The target is the insertion element IS150 protein InsJ-like helix-turn-helix domain-containing protein.

Target sequence: MDIGRTTTFDERVSVVEDCIANDHNYAVMAKKHKVSYQQVYTWVKKYEKNGVEALKDHRGRTKPVEEMSELEKLRYENRMLKAEKLQQQMEIDFLKKSKR

Starting nanobody (VHH), numbered sequentially along the chain: QVQLQESGGGLVQAGGSLRLSCAASGRITSNYVIGWFRQAPGKEREFVAAVRLSDGTTYNADSVKGRFTISRDNAKNTVSLQMNSLKPEDTAVYYCAASLSLSESESFYLYWGQGTQVTVSS

The two are predicted to dock like this:
């Protein structure tokens, strides 16, 4: 159910499509697509950062969401959110310059 | 899972107008962005314009701003590119493409059409 597994490129695209359409609800998507929370989160963030090529790496190496403690999940999310904030700020600065 | 088909290309005189259409089929939803890219002979493919299907937000490349207008018709699953005041340097193969992000970078576009030729004579 909510376990990490090997996935195909097409599956990862489908999960990313669905997650974005559902307001980035990673937990719901993980349960729906029977993949780990970390897999969904990582795939969406890789796509949003680097595009389609980031999804062609098919190996899912994170442990299943059901096996993660709440502390492990929160630490993972915190690390990823901090990295994401930095990247988003750099992208915002770029877009402000290119709209001039 | 998404198929895109361009139409409306052709030969037109400088100063003229042309309207391209992109028909989307398959598993396309309102969360997609449809964009147009073009590639002139001997040049790299470049971004032209994009529209998000859910809310109609658009973004145009500076080189076509004020001349090209992208619009959507969600009922028909089509996106149009109205090209006015055409110049010889607009001559290119025009591609429509689908992405989950509003971006000028082709690396975010998951699905691509086959392209339609636009030729602007001087």
């Amino acid at each position: 159910m909510d376990i990490g597994r090997t996935t195909t490129f097409d599956e990862r695209v489908s999960v990313v499509e669905d997650c974005i359409a559902n307001d980035h609800n990673y937990a719901v998507m993980a349960k729906k697509h029977k993949v780990s929370y970390q897999q969904v989160y990582t795939w969406v963030k890789k796509y949003e950062k680097n595009g389609v090529e980031a999804l062609k790496d098919h190996r899912g190496r994170t442990k299943p969401v059901e096996e993660m403690s709440e502390l492990e999940k929160l630490r993972y999310e915190n690390r990823m959110l901090k990295a994401e904030k930095l990247q988003q700020q750099m992208e915002i600065d770029f877009l402000k310059k290119s709209k001039r | 899972q998404v198929q895109l088909q361009e139409s409306g290309g052709g030969l037109v005189q400088a100063g003229g107008s042309l309207r391209l259409s992109c028909a989307a089929s398959g598993r396309i939803t309102s969360n997609y962005v449809i964009g147009w890219f073009r590639q002139a002979p001997g040049k790299e493919r470049e971004f032209v314009a994009a529209v998000r299907l859910s809310d109609g937000t658009t973004y145009n490349a500076d080189s076509v701003k004020g001349r090209f207008t992208i619009s959507r018709d969600n009922a028909k699953n089509t996106v149009s590119l109205q090209m006015n005041s055409l110049k010889p340097e607009d001559t290119a193969v025009y591609y429509c493409a689908a992405s989950l992000s509003l971006s000028e970078s082709e690396s975010f576009y998951l699905y691509w059409g086959q392209g339609t030729q636009v030729t602007v004579s001087s």

All structures and binding effects described here are computed predictions, and none has been measured.

## Candidate 1: S107F

Binder Ser107, in CDR3, forms a backbone-to-backbone hydrogen bond with target Val52. For the S107F variant, binding is expected to be weaker than that of the starting design. The model cannot place the variant reliably, so its contacts are unknown. A bulky, rigid ring may be hard to accommodate where the two backbones meet. Ser107 stays.

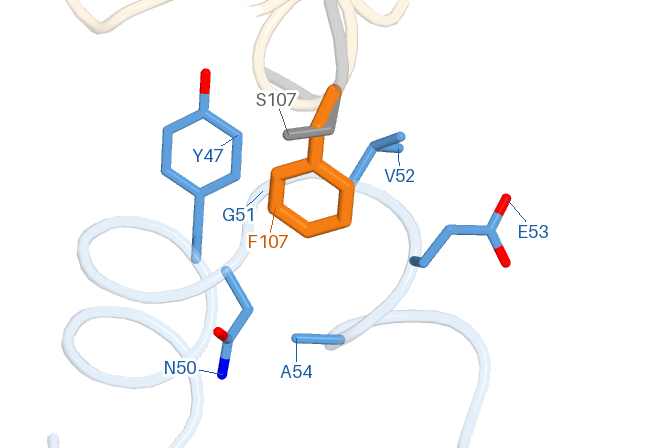
S107F laid onto the earlier pose near target Asn50, Gly51 and Val52, with the old side chain gray, the new one orange and target residues blue. Only one of the repeated predictions is pictured each time, with dashes for its possible hydrogen bonds; some don't hold up in repeat predictions, and the text doesn't count them.

## Candidate 2: S107G

S107G removes the side chain of the same serine, whose backbone pairs with target Val52. Set against the starting design, the variant is predicted to be a roughly equivalent binder. Glycine keeps the backbone hydrogen bond, which suggests that the serine hydroxyl contributes little. The replacement is not carried forward.

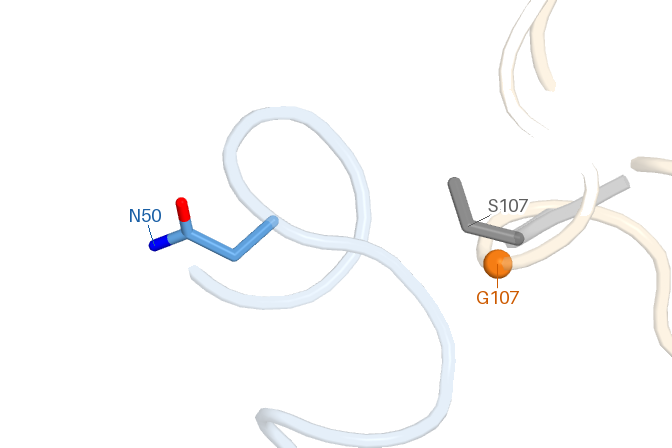
S107G beside target Asn50.

## Candidate 3: Y109D

Binder Tyr109, in CDR3, only grazes target Val52, and Y109D makes it short and acidic. In the prediction, this mutant looks like a step backward. No dependable pose emerges, and so marginal a contact does not explain the loss. The ring may support the CDR3 loop, or the new charge may be unwelcome near target Glu17. Tyr109 is retained.

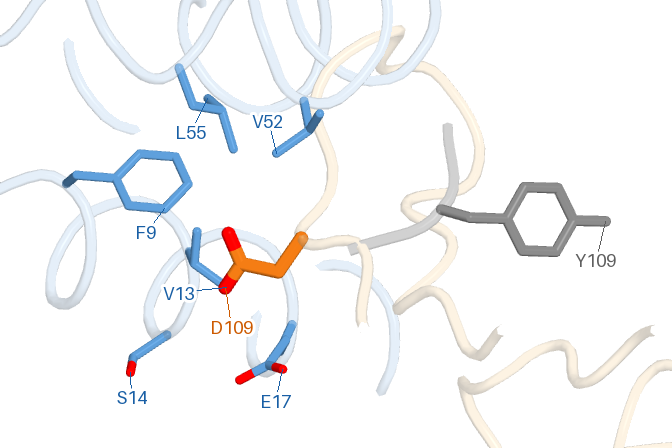
Y109D on the earlier pose, with target Val13, Glu17 and Val52.

## Candidate 4: L100M and S107K

L100M and S107K are made together in CDR3. Binder Leu100 lies against target Val16, Glu17, Ile20 and Tyr47, with a hydrogen bond from its backbone to Tyr47, while binder Ser107 pairs with the backbone of target Val52. Introduced into the starting design, the pair produces a predicted gain in binding.

Met100 keeps the leucine's contacts except Val16, and Lys107 keeps the backbone bond while adding packing against target Asn50. Elsewhere, binder Leu110 gains contact with target Glu17, and binder Phe108 loses contact with Asn50. Flexible methionine may settle better against the target helices, and lysine offers a longer reach along the target loop, but neither can be credited alone. This becomes the best design so far.

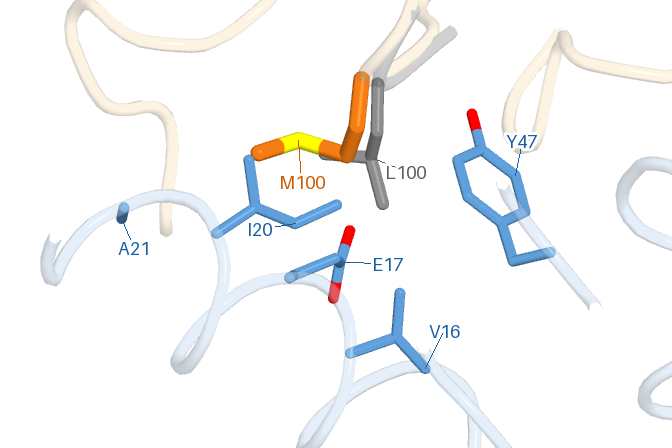
L100M among target Val16, Glu17, Ile20, Ala21 and Tyr47.

## Candidate 5: S99G

Binder Ser99, in CDR3, hydrogen-bonds to target Tyr47. After S99G, predicted binding is reduced relative to the best design so far. The variant has no well-defined pose. Glycine lacks the hydroxyl and loosens the backbone, and either change could weaken the hold on Tyr47. Ser99 stays.

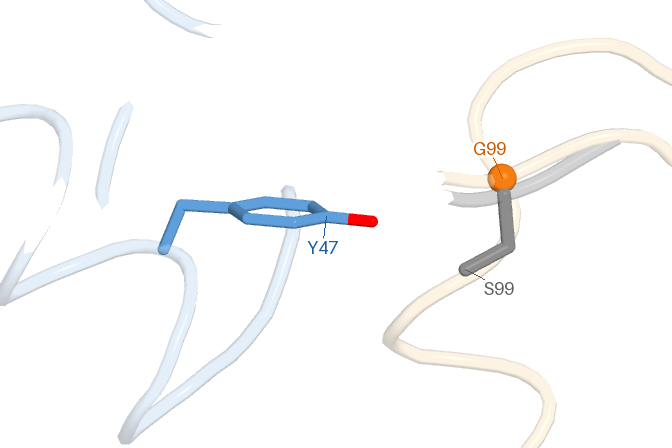
S99G on the earlier pose, beside target Tyr47.

## Candidate 6: F108P and Y111F

This candidate combines F108P and Y111F in CDR3. Binder Phe108 rests against target Tyr47, Glu48, Lys49 and Gly51, and its backbone hydrogen-bonds to Tyr47. Binder Tyr111 both touches and hydrogen-bonds to target Glu17. Toward the target, the variant is modelled as a far worse binder than the best design so far.

Its placement is uncertain. Proline removes a broad aromatic surface and constrains the backbone, while phenylalanine at 111 lacks the hydroxyl suited to a carboxylate. Either or both could be responsible, and neither is kept.

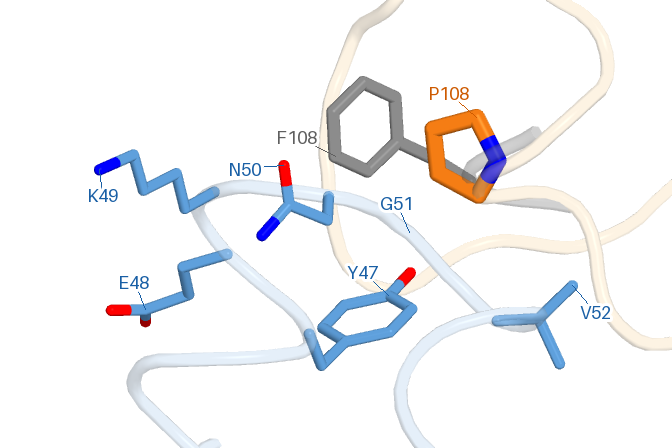
F108P on the earlier pose, along target Tyr47 to Val52.

## Candidate 7: M100N

Binder Met100 packs against target Glu17, Ile20 and Tyr47, and its backbone bonds to Tyr47. For the M100N variant, expected binding is much weaker than that of the best design so far. No reliable complex is obtained. A short, polar amide is probably a poor cover for the nonpolar surfaces of Ile20 and Tyr47. Met100 is retained.

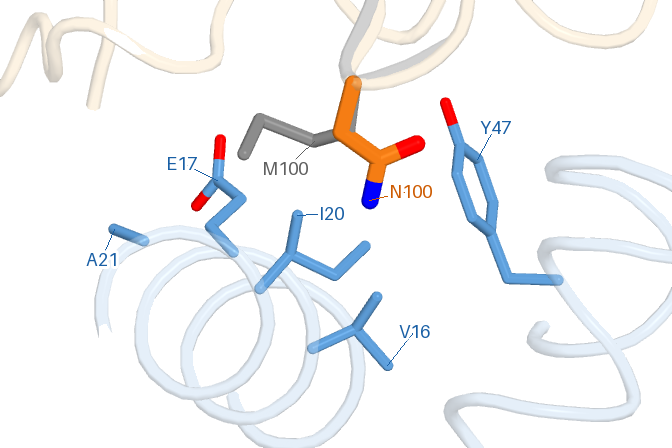
M100N on the earlier pose, with target Glu17, Ile20 and Tyr47.

## Candidate 8: M100K

M100K puts a positive side chain of similar length where binder Met100 meets target Glu17, Ile20 and Tyr47. Set against the best design so far, the variant is predicted to be a much weaker binder. The model settles on no pose. Although Glu17 offers an opposite charge, the cost of partly burying lysine beside Ile20 and Tyr47 plausibly outweighs that attraction. The replacement is dropped.

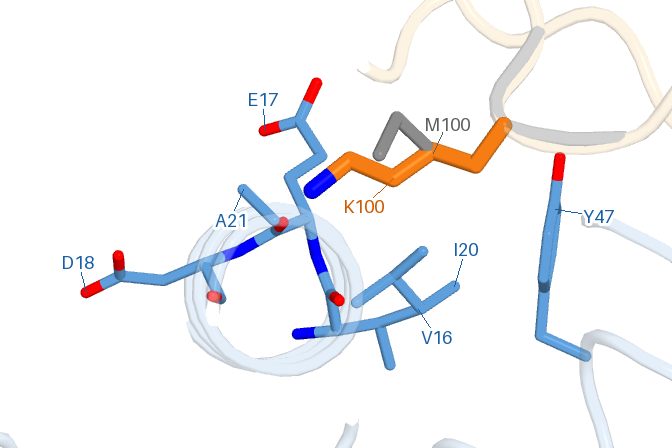
M100K on the earlier pose, with target Glu17, Asp18, Ile20 and Tyr47.

## Candidate 9: N31S

Binder Asn31, in CDR1, touches target Ala21, and N31S shortens it while keeping it polar. In the model, this mutant looks like an improvement on the best design so far. Ser31 still touches Ala21, so the contacts do not explain the gain. A smaller residue may fit more easily against this helix, with less polar surface to strip of water. N31S is carried forward with L100M and S107K.

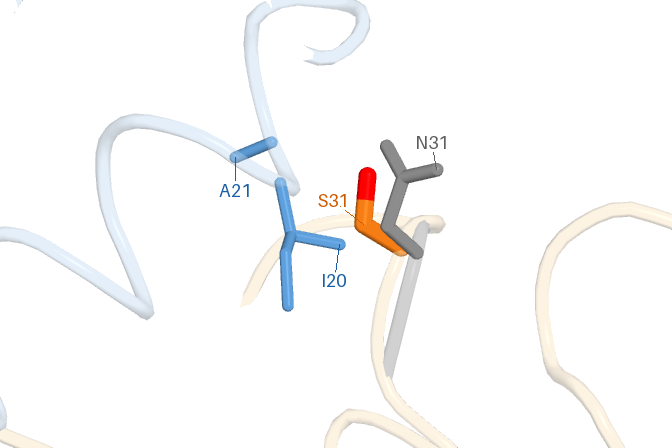
N31S near target Ile20 and Ala21, with the old binder laid onto the new pose.

## Candidate 10: K107D

Binder Lys107 lies against target Asn50 and pairs with the backbone of target Val52. Introduced into the best design so far, the charge reversal K107D produces a large predicted loss in binding. The new contacts cannot be assigned with confidence. Aspartate holds a negative charge close to the main chain, where it may be repelled by the target loop's carbonyls or nearby acidic residues. Lys107 stays.

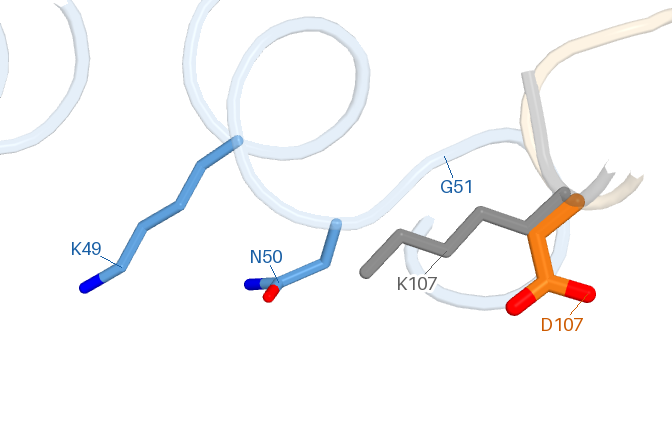
K107D on the earlier pose, beside target Lys49, Asn50 and Gly51.

## Candidate 11: S99T

S99T adds a methyl group to binder Ser99, the hydrogen-bond partner of target Tyr47. Computed binding after this replacement is sharply reduced from the best design so far.

Thr99 keeps the hydrogen bond, but its neighbours rearrange. Binder Met100 loses its packing against Tyr47 and gains target Ala21, while binder Ser101 comes against Tyr47. The added branch appears to disturb the fit of the loop, so a hydroxyl alone is probably not enough. Serine is retained.

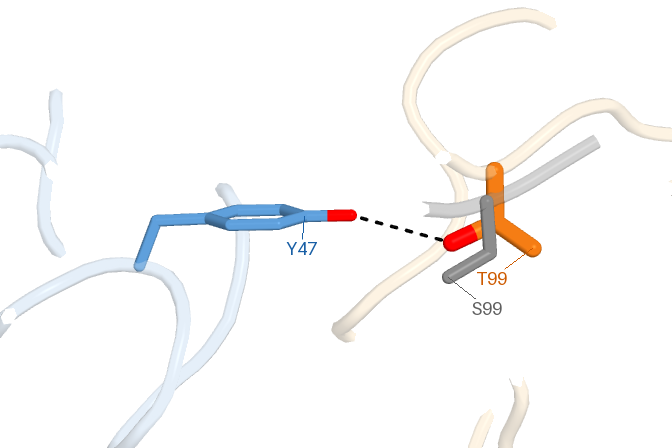
S99T beside target Tyr47.

## Candidate 12: M100V

M100V places a shorter, branched hydrophobic residue where binder Met100 covers target Glu17, Ile20 and Tyr47 and bonds to Tyr47 through its backbone. For this target, the variant is predicted to be a far worse binder than the best design so far.

Val100 touches the same residues, but the backbone hydrogen bond is gone. Hydrophobicity alone seems insufficient: unlike leucine and methionine, valine branches next to the main chain and may have to shift it to reach the surface. Met100 stays.

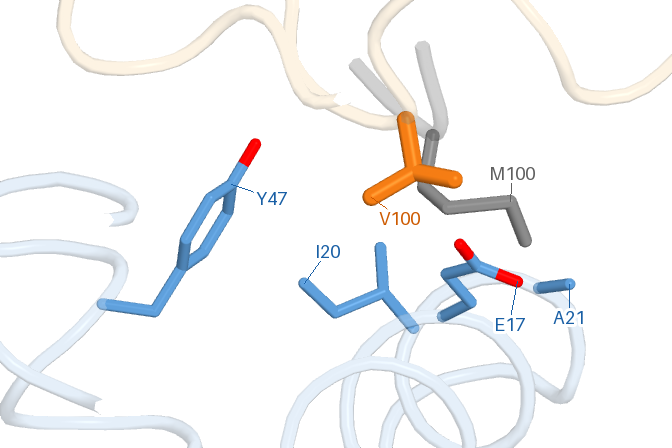
M100V with target Glu17, Ile20, Ala21 and Tyr47.

## Candidate 13: S31Q

Binder Ser31 sits against target Ala21. For the S31Q variant, binding is expected to be weaker than that of the best design so far. Gln31 preserves the contact, leaving no obvious structural cause. Both asparagine and glutamine fare worse than serine, which suggests a preference for a small side chain. Ser31 is retained.

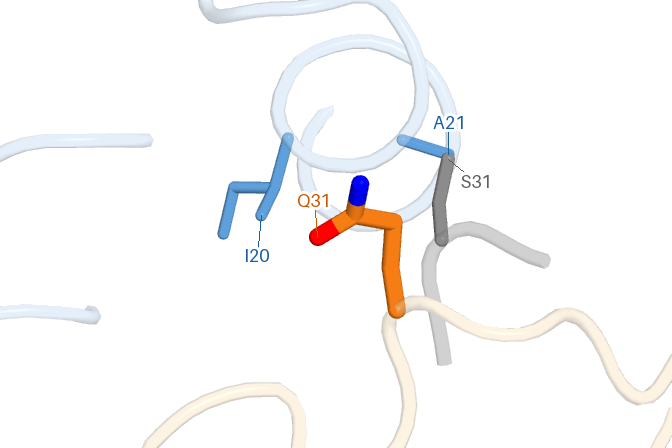
S31Q near target Ile20 and Ala21.

## Candidate 14: L110I

Binder Leu110, in CDR3, contacts target Glu17, Tyr47 and Val52, and L110I moves its branch point without changing its size. Set against the best design so far, the variant is a stronger predicted binder.

Ile110 keeps those contacts and also reaches target Val13. Its shape probably fills the nonpolar patch formed by Val13, Tyr47 and Val52 more completely. L110I is carried forward with N31S, L100M and S107K.

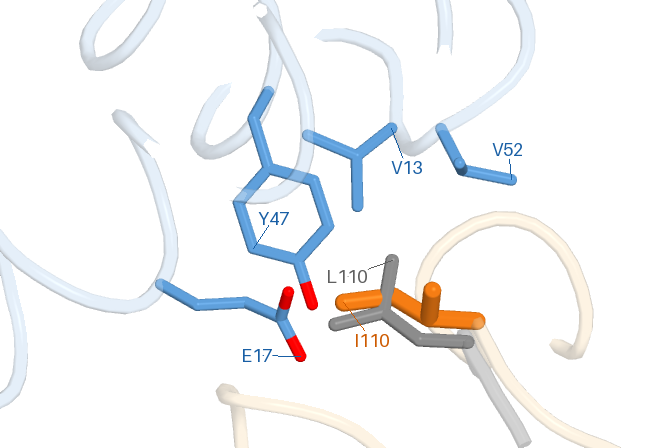
L110I among target Val13, Glu17, Tyr47 and Val52.

## Candidate 15: Y59D

Binder Tyr59, in CDR2, has no persistent contact with the target. In the prediction, the Y59D mutant looks about level with the best design so far. Asp59 makes no lasting contact either, so this change in size and charge is probably tolerated because it lies away from the interface. It is not adopted.

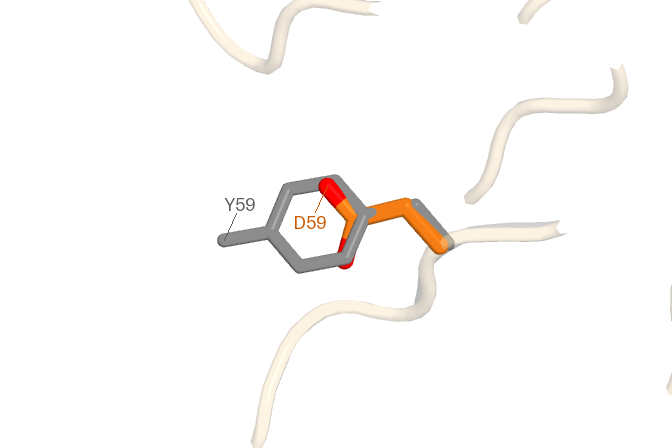
Y59D, with no target residue close enough to be drawn.

## Candidate 16: S99H

Binder Ser99 hydrogen-bonds to target Tyr47, and S99H exchanges its hydroxyl for an imidazole ring. Introduced into the best design so far, it produces a large loss in computed binding. No trustworthy pose results. Histidine can form hydrogen bonds, but it is probably too large for a site where even threonine fares poorly. Ser99 stays.

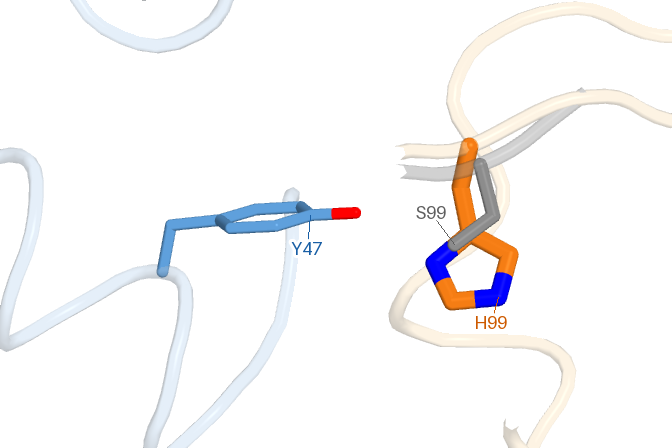
S99H on the earlier pose, beside target Tyr47.

## Candidate 17: K107N and I110P

K107N and I110P are made together. Binder Lys107 now lies along target Asn50 and Gly51 and pairs with the Val52 backbone, while binder Ile110 contacts target Val13, Glu17, Tyr47 and Val52. Predicted binding after these replacements falls far below that of the best design so far.

The bound arrangement is unresolved. Proline could distort CDR3 and uncover the nonpolar patch, and asparagine lacks lysine's reach and charge. Their effects cannot be separated, and both are dropped.

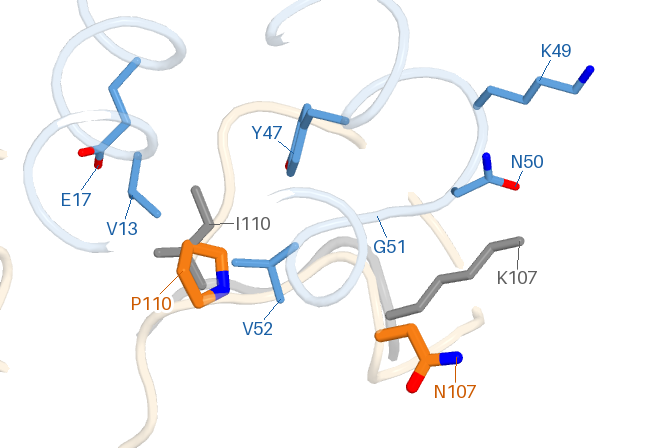
K107N and I110P on the earlier pose, with target Val13, Glu17, Tyr47, Asn50 and Val52.

## Candidate 18: M100K

M100K is now made in the design carrying Ser31 and Ile110, where binder Met100 still meets target Glu17, Ile20 and Tyr47. Toward the target, the variant is modelled as a far worse binder than the best design so far. It again lacks a reliable pose, suggesting that the intervening replacements do not relieve the need for a nonpolar side chain here. Met100 is retained.

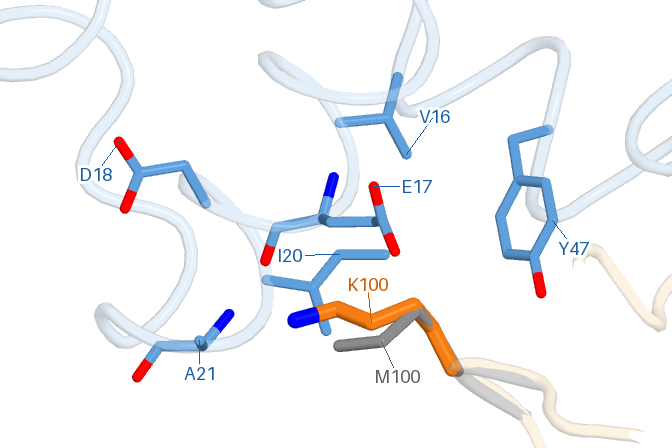
M100K on the earlier pose, near target Val16, Glu17, Ile20 and Tyr47.

## Candidate 19: S99K and I110P

S99K replaces the binder serine bonded to target Tyr47, and I110P replaces the isoleucine lying against target Val13, Glu17, Tyr47 and Val52. For this variant, binding is expected to be much weaker than that of the best design so far.

The model cannot position it with confidence. Lysine may crowd position 99, and proline may bend the loop. Proline at 110 is never tested alone, so its share of the loss is unknown. Neither replacement is kept.

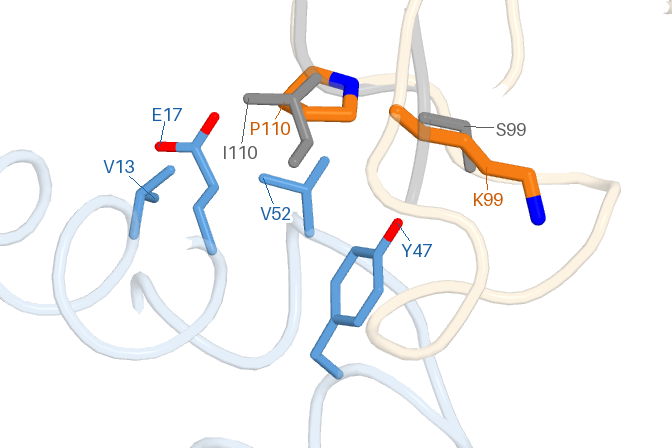
S99K and I110P on the earlier pose, with target Val13, Glu17, Tyr47 and Val52.

## The final design

The best design overall is candidate 14, carrying N31S, L100M, S107K and L110I. It is predicted to bind far better than the starting nanobody, and its interface is modelled with confidence.

Final sequence: QVQLQESGGGLVQAGGSLRLSCAASGRITSSYVIGWFRQAPGKEREFVAAVRLSDGTTYNADSVKGRFTISRDNAKNTVSLQMNSLKPEDTAVYYCAASMSLSESEKFYIYWGQGTQVTVSS

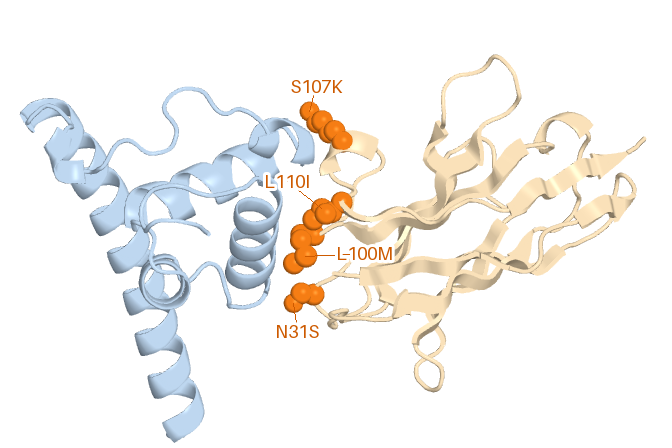
The final complex, with the target pale blue, the binder pale orange and the side chains that differ from the start as orange spheres.

## What the predictions favor

The predictions favor a binder whose CDR3 gathers around target Tyr47, covers the helix bearing Val13, Glu17 and Ile20, and pairs with the backbone at Val52. Binder position 99 does best with serine, which apparently supplies a hydroxyl to Tyr47 without crowding the loop. Position 100 suits a long nonpolar side chain, methionine or leucine, that leaves the backbone bond to Tyr47 intact. At 110, isoleucine is preferred to leucine, probably because it also reaches target Val13.

Binder position 107 bonds through its backbone and accepts serine, glycine or lysine, although lysine's predicted benefit is seen only alongside Met100. A small serine is favored at binder position 31, against target Ala21. The final design also keeps Phe108 spread over target Tyr47, Glu48, Lys49 and Gly51, and binder Tyr32 and Tyr111 hydrogen-bonded to target Glu17, though none of these is varied alone.

In the binder, the predictions disfavor removing or enlarging the side chain at 99, placing asparagine, lysine or valine at 100, phenylalanine or aspartate at 107, aspartate at 109, and amide side chains at 31. Proline at 108 or 110 also warrants caution: it appears only in paired replacements, but each of those is predicted to bind far worse.